# Swapping side chains on a minibinder for a Bradyrhizobium NTF2 family protein

The target is a nuclear transport factor 2 (NTF2) family protein from Bradyrhizobium.

Target sequence: MVGVNDIVVRYLAAWNEQDAKRRRDLIAATWTEDGTYVDRVRDGRGHDAIDGMIAKAQGQFPGYRLNLASGIEAHHDYVRFSWVAGATADAPLYIKGTDFAVIADDGRIKSVVGFVDAAPAPAAR

Starting minibinder: MKLSPEEFYDLIQAFADLVYEARKGSKKALDLPEEKLREVLEFGRRYYGEKAYRKVKNFVKRMRR

The two are predicted to dock like this:
């Protein structure tokens, strides 16, 4: 039986996975067939759209990785967690956000809504 | 000066779109009005990083907008 921590870890792994085949496997294990993701600038419904959305984001922010930045709070079918997206020395920007997920009966994600939490400090010189 | 998280995210994402389009060699990113493009480029230099900024700036100059 999949716990909520495992779902969130797999969700973040899908965002971080650069291999297209492995990423599709992670997406299928993470979202329901018509599952969704929405934030201020990007969205996707269904596994194909979610995969394309993630692949584009990886091209927009090469070398960035998402890491869990908070505990995971969950009750009923709802989950909330915060993350930080960080980069290499060439792109020192760190983006922080909070995602809210709804879990389907089969333990996969039905929907995610994401928010950006704070503006980072300007990059050094 | 004091950008909301939403304003920051919109600007950094706009610059990131230029990164993506520059990597693809696409002209689509040049649809921005010139004043907005200048703002996005300056933001990218300050917040995203100098190396990426230079690549995007050179790409934009080649495509002229």
């Amino acid at each position: 039986m999949v716990g909520v921590n495992d779902i969130v870890v797999r969700y973040l792994a899908a965002w971080n996975e650069q291999d297209a085949k492995r990423r599709r496997d992670l997406i299928a294990a993470t979202w329901t067939e018509d599952g969704t993701y929405v934030d201020r600038v990007r969205d996707g419904r269904g596994h194909d759209a979610i995969d394309g959305m993630i692949a584009k984001a990886q091209g927009q922010f090469p070398g960035y990785r998402l890491n869990l930045a908070s505990g995971i709070e969950a009750h009923h079918d709802y989950v909330r967690f915060s993350w930080v997206a960080g980069a290499t020395a060439d792109a020192p920007l760190y983006i922080k956000g909070t995602d809210f997920a709804v879990i389907a009966d089969d333990g996969r994600i039905k929907s995610v809504v994401g928010f950006v939490d704070a503006a980072p400090a300007p990059a050094a010189r | 000066m004091k950008l909301s998280p939403e304003e920051f995210y919109d600007l950094i994402q706009a610059f990131a779109d230029l990164v993506y389009e520059a990597r693809k060699g696409s002209k689509k990113a040049l649809d921005l009005p010139e004043e907005k493009l200048r703002e996005v480029l300056e933001f990218g230099r300050r917040y995203y990083g100098e190396k990426a900024y230079r690549k995007v700036k050179n790409f934009v100059k080649r495509m002229r907008r």

Every structure and every verdict on binding here comes from prediction, and nothing was measured.

## p.Ala16Gly

What happens when Ala16, in the binder's first helix, loses its methyl group? The swap is predicted to improve binding. Alanine rests against the target's Gln60 and Phe61, whereas glycine only grazes Gln60. Binder Gln13 gains a backbone hydrogen bond to that glutamine, and binder Tyr9 moves its hydrogen bond from target Arg42 to Asp39. Removing the methyl may let the helix settle closer. This mutant becomes the running best.

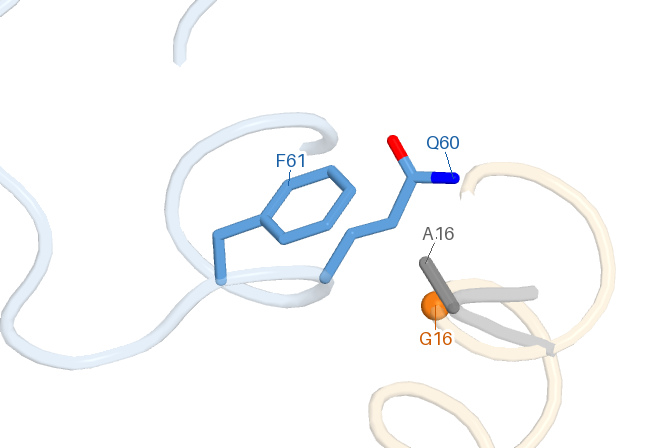
p.Ala16Gly beside target Gln60 and Phe61, with the old side chain in gray, the new one in orange and target residues in blue. Only one of the repeated predictions is pictured each time, with dashes for its possible hydrogen bonds; a bond that most other predictions lack is treated as absent in the text.

## p.Tyr47Leu

Can leucine stand in for Tyr47 in the second helix? The mutant ranks lower. Tyrosine lies against the target's Ala121 and Pro122, while leucine meets Leu93 instead. Binder Arg46 loses its backbone hydrogen bond to target Ala123, and links to target Gln60 and Lys56 also break. The ring probably helps hold the target's tail in this pose, and it stays.

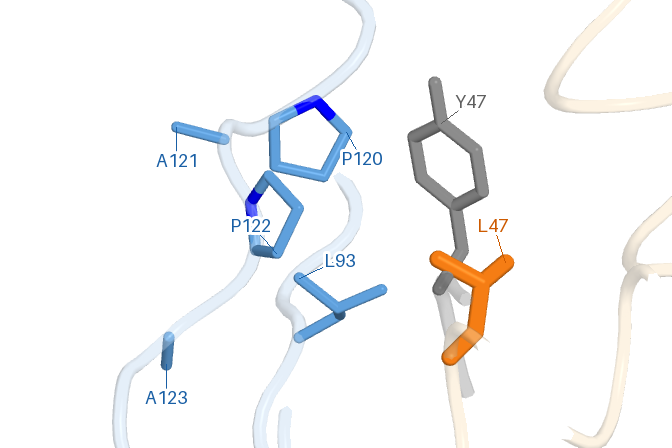
p.Tyr47Leu with target Leu93 and Pro120 through Ala123.

## p.Arg46Gln

Does the second helix need the charge on Arg46? Glutamine is predicted to be tolerated. The hydrogen bond to target Ala123 runs between backbones, so it survives the swap. Binder Lys51 loses its salt bridge to target Asp90 at no apparent cost. With nothing gained, the running best stands.

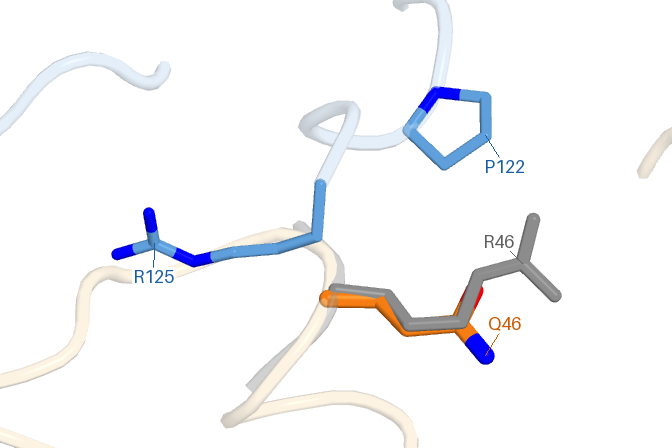
p.Arg46Gln near target Pro122 and Arg125.

## p.Gln13Met

How does methionine fare in place of the first helix's Gln13? It ranks about level. Glutamine's hydrogen bonds to target Arg42 and Gln60 disappear, as does binder Lys51's salt bridge, but methionine keeps the contacts with target Val41 and Phe61 and leans on Arg42. Packing may make up for the polar losses. Gln13 is retained.

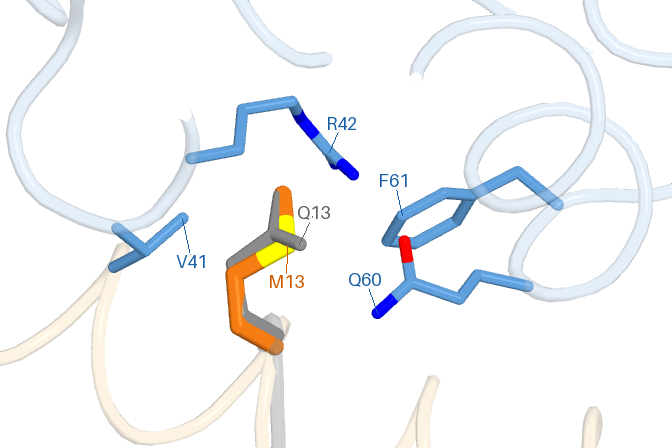
p.Gln13Met among target Val41, Arg42, Gln60 and Phe61.

## p.Ile12Phe/p.Ala29Met/p.Tyr48Met

What comes of changing the first helix, a loop and the second helix together? The mutant comes out ahead in the prediction. Ile12 touches the target's Phe61 and Leu93, and phenylalanine extends that reach to Tyr64 and Ile95. Met48 stays against Phe61 but gives up tyrosine's hydrogen bond to the target's Gln60 backbone. Position 29 makes no lasting contact either way.

Elsewhere, binder Val19 and Phe43 pick up target Gln60 and Leu93, respectively, while binder Tyr9 lets go of Asp39. Fuller coverage of the hydrophobic patch could explain the gain, though no single swap can claim it. All three enter the running best.

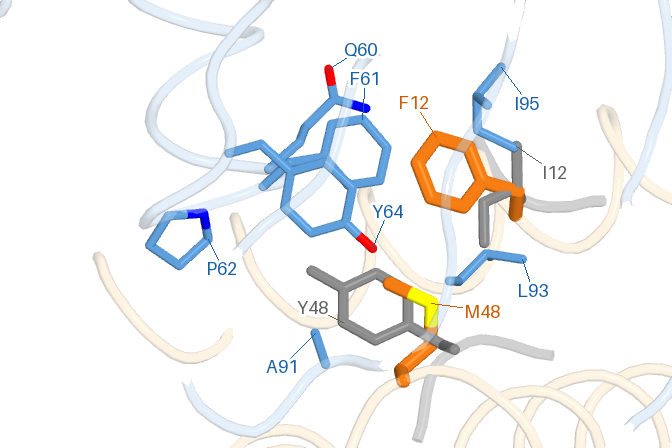
p.Ile12Phe and p.Tyr48Met with target residues including Gln60, Phe61, Tyr64, Leu93 and Ile95.

## p.Gln13His

Could a polar ring do the job of Gln13? The prediction is essentially unchanged. Like glutamine, histidine sits against target Val41 and Phe61 and hydrogen-bonds to Arg42, although binder Phe43 slips off target Leu93. The site seems to accept several medium-sized side chains, and glutamine stays.

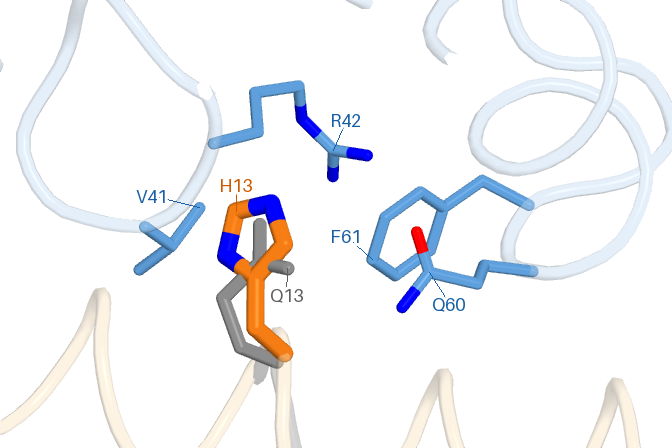
p.Gln13His among target Val41, Arg42, Gln60 and Phe61.

## p.Gly16Glu

What does glutamate do at binder position 16? It is predicted to impair binding severely. Glycine just brushes the target's Gln60 and Phe61, and with glutamate no reliable complex emerges. A long, charged side chain probably has nowhere to go where the helix passes so close. The swap is dropped.

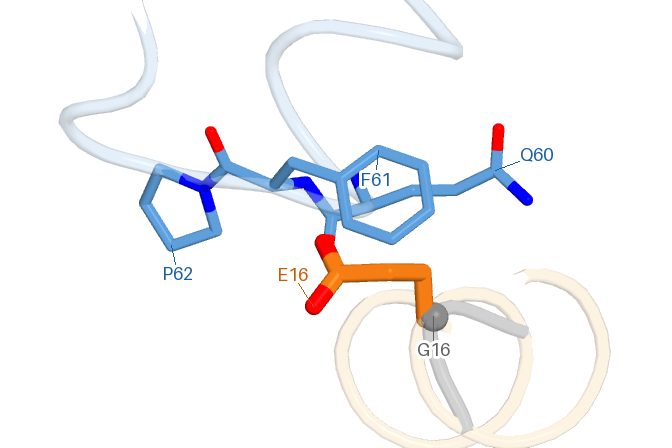
p.Gly16Glu laid onto the earlier pose, with target Gln60, Phe61 and Pro62.

## p.Lys51Val

Does it matter if Lys51, in the third helix, becomes valine? The ranking hardly moves. By now lysine only skims target Asp90, and valine has no steady partner. Binder Met48 also loses touch with target Phe61. Position 51 looks peripheral, and the running best is unchanged.

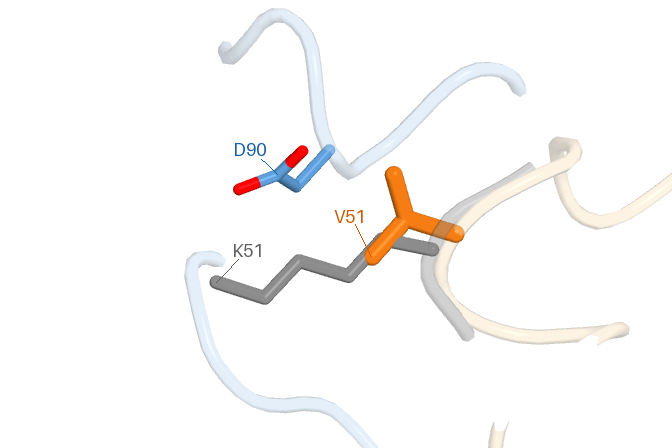
p.Lys51Val near target Asp90.

## p.Phe12Tyr

What does adding a hydroxyl to binder Phe12 do? The mutant falls far behind in the prediction, and it docks differently. Phenylalanine nestles among the target's Phe61, Tyr64, Leu93 and Ile95. Tyrosine instead lies against Arg40, Val41 and Val116, hydrogen-bonding to the Arg40 backbone. The original site may offer neither room nor a partner for the hydroxyl, so Phe12 remains.

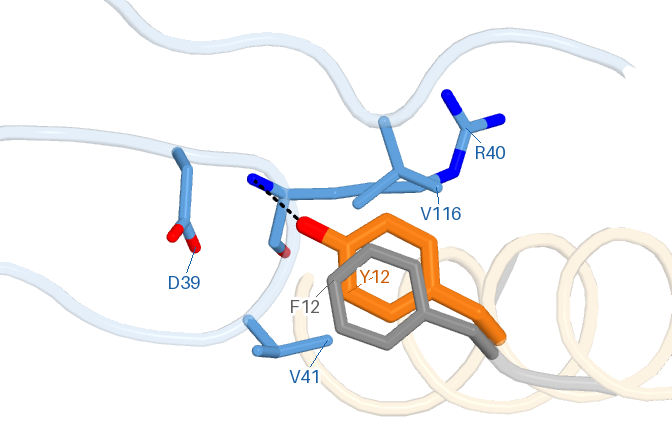
p.Phe12Tyr with target Asp39, Arg40, Val41 and Val116, the old binder laid onto the new pose.

## p.Gly16Ser

How does serine compare with the binder's Gly16? It ranks much lower and is discarded. Glycine's light touch on target Gln60 and Phe61 gives way to a complex that cannot be placed with confidence. Serine is small and uncharged, which points to space as the likely constraint.

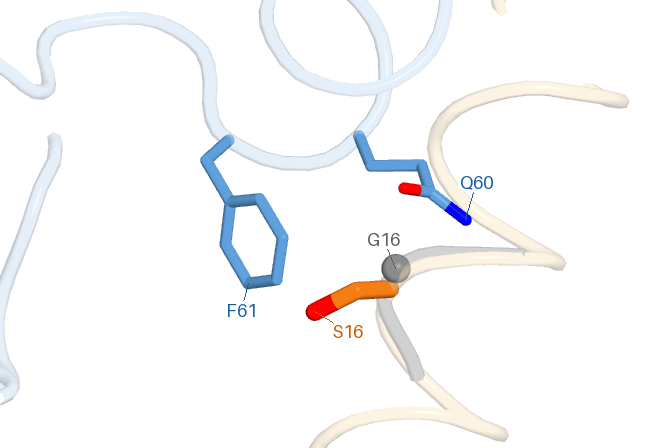
p.Gly16Ser beside target Gln60 and Phe61.

## p.Met1Ser

What follows from putting serine at the binder's N-terminus? The swap is predicted to be advantageous. Neither residue holds a contact with the target. Farther away, binder Met48 gains target Leu93, while Tyr9 loses target Val41 and Ile95, and Phe12 loses target Tyr64. These shifts do not explain the result, but Ser1 joins the running best.

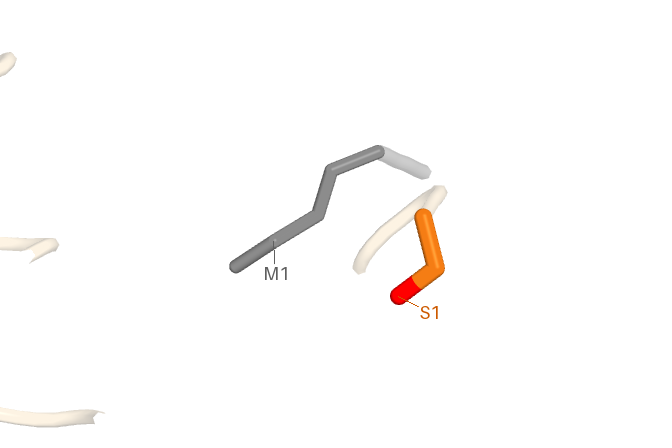
p.Met1Ser, with the old binder laid onto the new pose and no target residue close enough to draw.

## p.Gly49Tyr

How does tyrosine fare at Gly49, in the loop after the second helix? It is predicted to be very damaging. Glycine hardly reaches target Pro92, whereas tyrosine spreads across Asp90, Ala91 and Pro92, hydrogen-bonding to Asp90 and the Ala91 backbone. Binder Phe12 regains target Tyr64, but Met48 comes off Leu93. The added contacts are no guide here: the turn may need a backbone shape that glycine adopts most easily. Gly49 is kept.

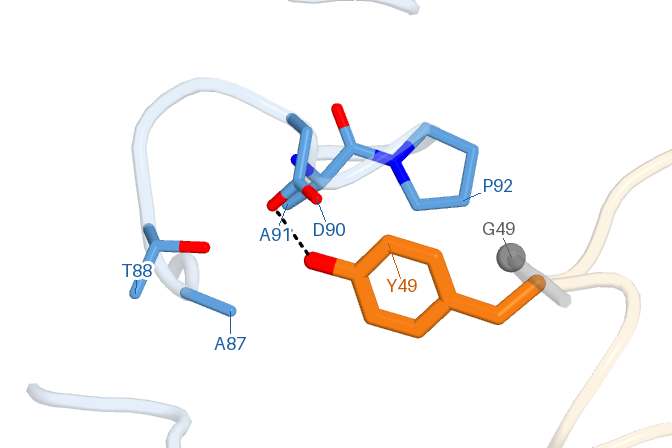
p.Gly49Tyr with target Ala87, Thr88, Asp90, Ala91 and Pro92.

## p.Met48Val

Can valine replace Met48 at the end of the second helix? The mutant ranks far lower and is set aside. Both residues touch target Leu93, and binder Phe8 and Tyr9 even gain contact with target Ile95, so the contacts leave the drop unexplained. Short, β-branched valine may suit this helix less well than methionine or the original tyrosine.

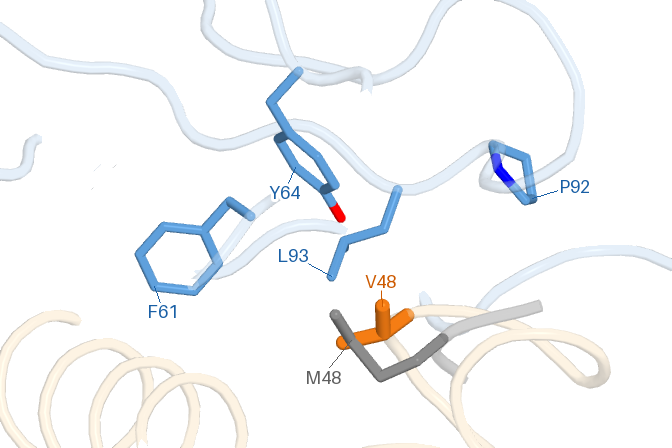
p.Met48Val with target Phe61, Tyr64, Pro92 and Leu93.

## p.Leu3Met/p.Tyr9Met/p.Gly16His

What about one swap in the N-terminal loop and two in the first helix? Together they are predicted to impair binding badly, and no dependable pose remains. Beforehand, Leu3 has no stable contact, Tyr9 rests on target Arg40 and Val116, and Gly16 skirts target Gln60 and Phe61. Histidine is a plausible culprit, given the other results at position 16, but it is not tested alone. None of the three is kept.

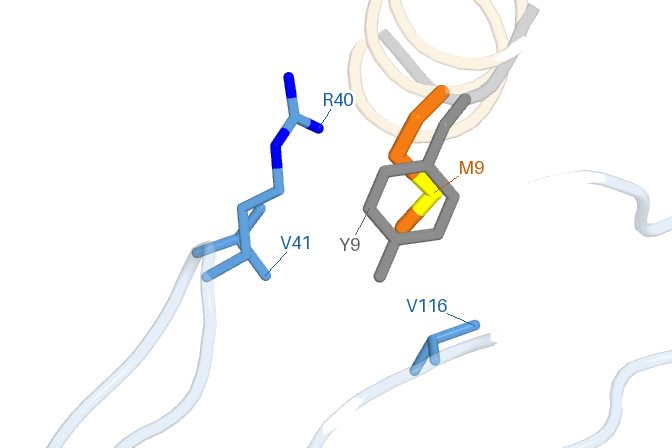
p.Tyr9Met laid onto the earlier pose, with target Arg40, Val41 and Val116.

## p.Phe43Lys

What if Phe43, in the second helix, becomes lysine? The mutant comes out far behind, with no convincing predicted complex. Phenylalanine makes only glancing contact with target Leu93, so its main role may be to support the binder's own helices. A charge would also sit poorly beside that leucine. Phe43 stays.

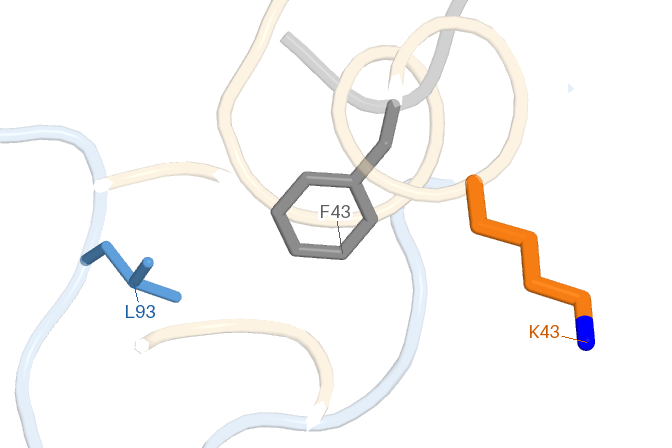
p.Phe43Lys near target Leu93.

## p.Phe12Trp

How does a larger ring behave at binder position 12? Tryptophan ranks much lower. It keeps phenylalanine's contacts with target Phe61 and Ile95 but exchanges Leu93 for Tyr64. Binder Phe8 and Tyr9 gain contacts, while Val19 leaves target Pro62. The bulkier ring may shift how the helix seats, and it is not carried forward.

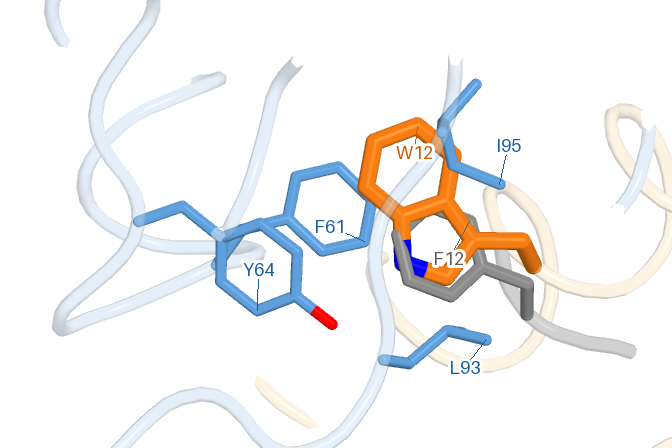
p.Phe12Trp among target Phe61, Tyr64, Leu93 and Ile95.

## p.Leu3Asp/p.Phe12Thr/p.Tyr47Phe

What results from changing binder positions 3, 12 and 47 at once? The set is predicted to be highly damaging. Position 3 stays clear of the target. Thr12 still touches target Phe61 and Leu93 but loses Ile95, and Phe47 meets target Pro122, where tyrosine only grazed Pro92 and Leu93. Binder Val19 also leaves target Gln60. Threonine may underfill the hydrophobic site, though the effects cannot be separated. The running best holds.

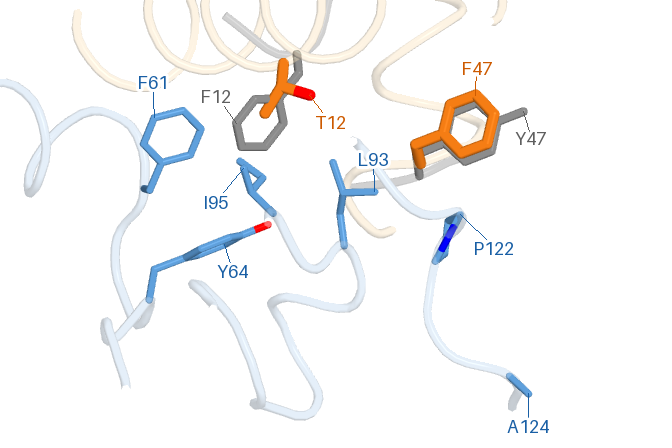
p.Phe12Thr and p.Tyr47Phe with target residues including Phe61, Leu93, Ile95 and Pro122.

## p.Gly16Asn

How does asparagine do in place of binder Gly16? It lands far behind in the prediction and is not adopted. Where glycine slides past target Gln60 and Phe61, asparagine yields no trustworthy pose. Crowding would account for this, as it would for glutamate, serine and the milder disadvantage of alanine.

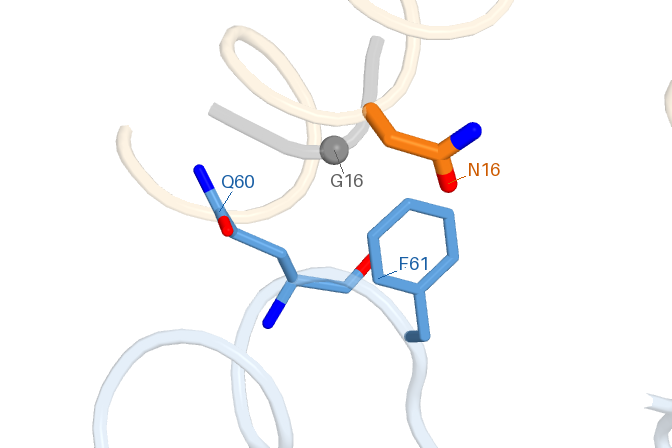
p.Gly16Asn beside target Gln60 and Phe61.

## p.Phe8Trp/p.Arg23Val/p.Tyr47Ile

What do two swaps in the first helix and one in the second achieve? The mutant ranks far lower. Trp8 keeps phenylalanine's contact with target Pro120, adds a hydrogen bond to its backbone, and trades Leu93 for Ile95 and Ala119. Ile47 settles on target Leu93 and Pro122, where tyrosine had little hold.

Val23, however, loses arginine's contact with target Pro62 and its hydrogen bond to the Gly59 backbone, and binder Phe12 comes off Leu93. Those losses may outweigh the gains, but no one swap can be blamed. All three are left out.

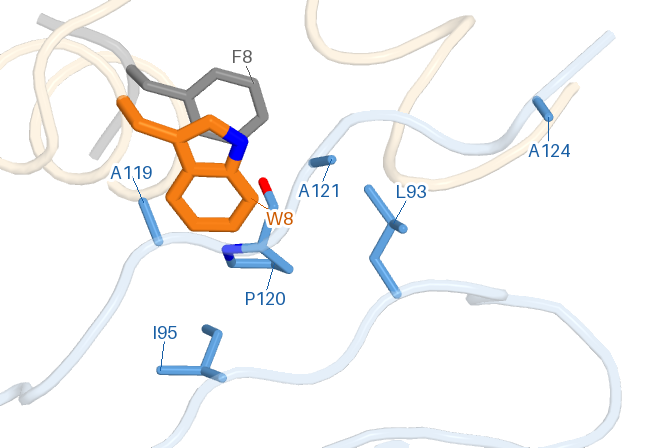
p.Phe8Trp with target residues including Leu93, Ile95, Ala119 and Pro120.

## The overall best design

The best design carries p.Met1Ser/p.Ile12Phe/p.Ala16Gly/p.Ala29Met/p.Tyr48Met. It ranks far higher than the starting binder, and its interface is predicted with confidence.

Final sequence: SKLSPEEFYDLFQAFGDLVYEARKGSKKMLDLPEEKLREVLEFGRRYMGEKAYRKVKNFVKRMRR

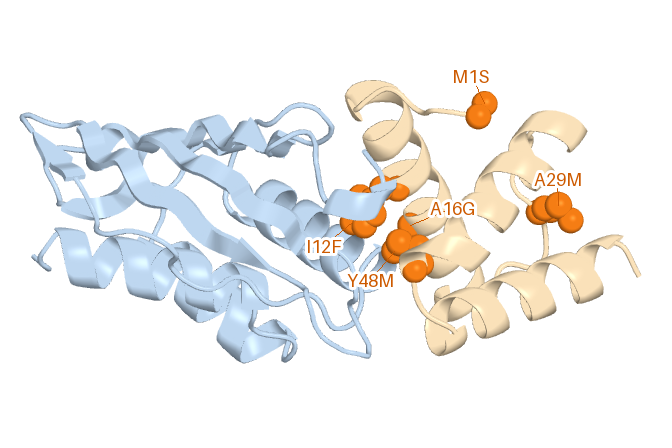
The whole final complex, with the target in pale blue, the binder in pale orange and side chains that differ from the start as orange spheres.

## What this target wants from a binder

The predictions favor a long first helix laid across the target's hydrophobic Phe61, Leu93 and Ile95. Binder Phe12 touches all three, and binder Phe8 and Met48 add cover over Leu93. Where the helix passes target Gln60 and Phe61, glycine at position 16 beats every alternative tried.

Along the same helix, binder Tyr9 rests on target Arg40 and Val116, Asp10 forms a salt bridge with Arg40, and Gln13 hydrogen-bonds to Arg42. Binder Asp17, Val19, Tyr20 and Arg23 engage the target's stretch from Lys56 to Pro62. Most of these were never changed alone, so their ideal side chains remain open. Position 13 tolerates methionine or histidine, and positions 46 and 51 can lose their charge.

The predictions argue against any side chain at binder position 16, a hydroxyl or larger ring at 12, lysine at 43, leucine at 47, valine at 48 and tyrosine at 49. They favor a close fit over extra contacts, and they favor keeping Phe43 and Gly49, which hardly touch the target but may hold the binder in shape.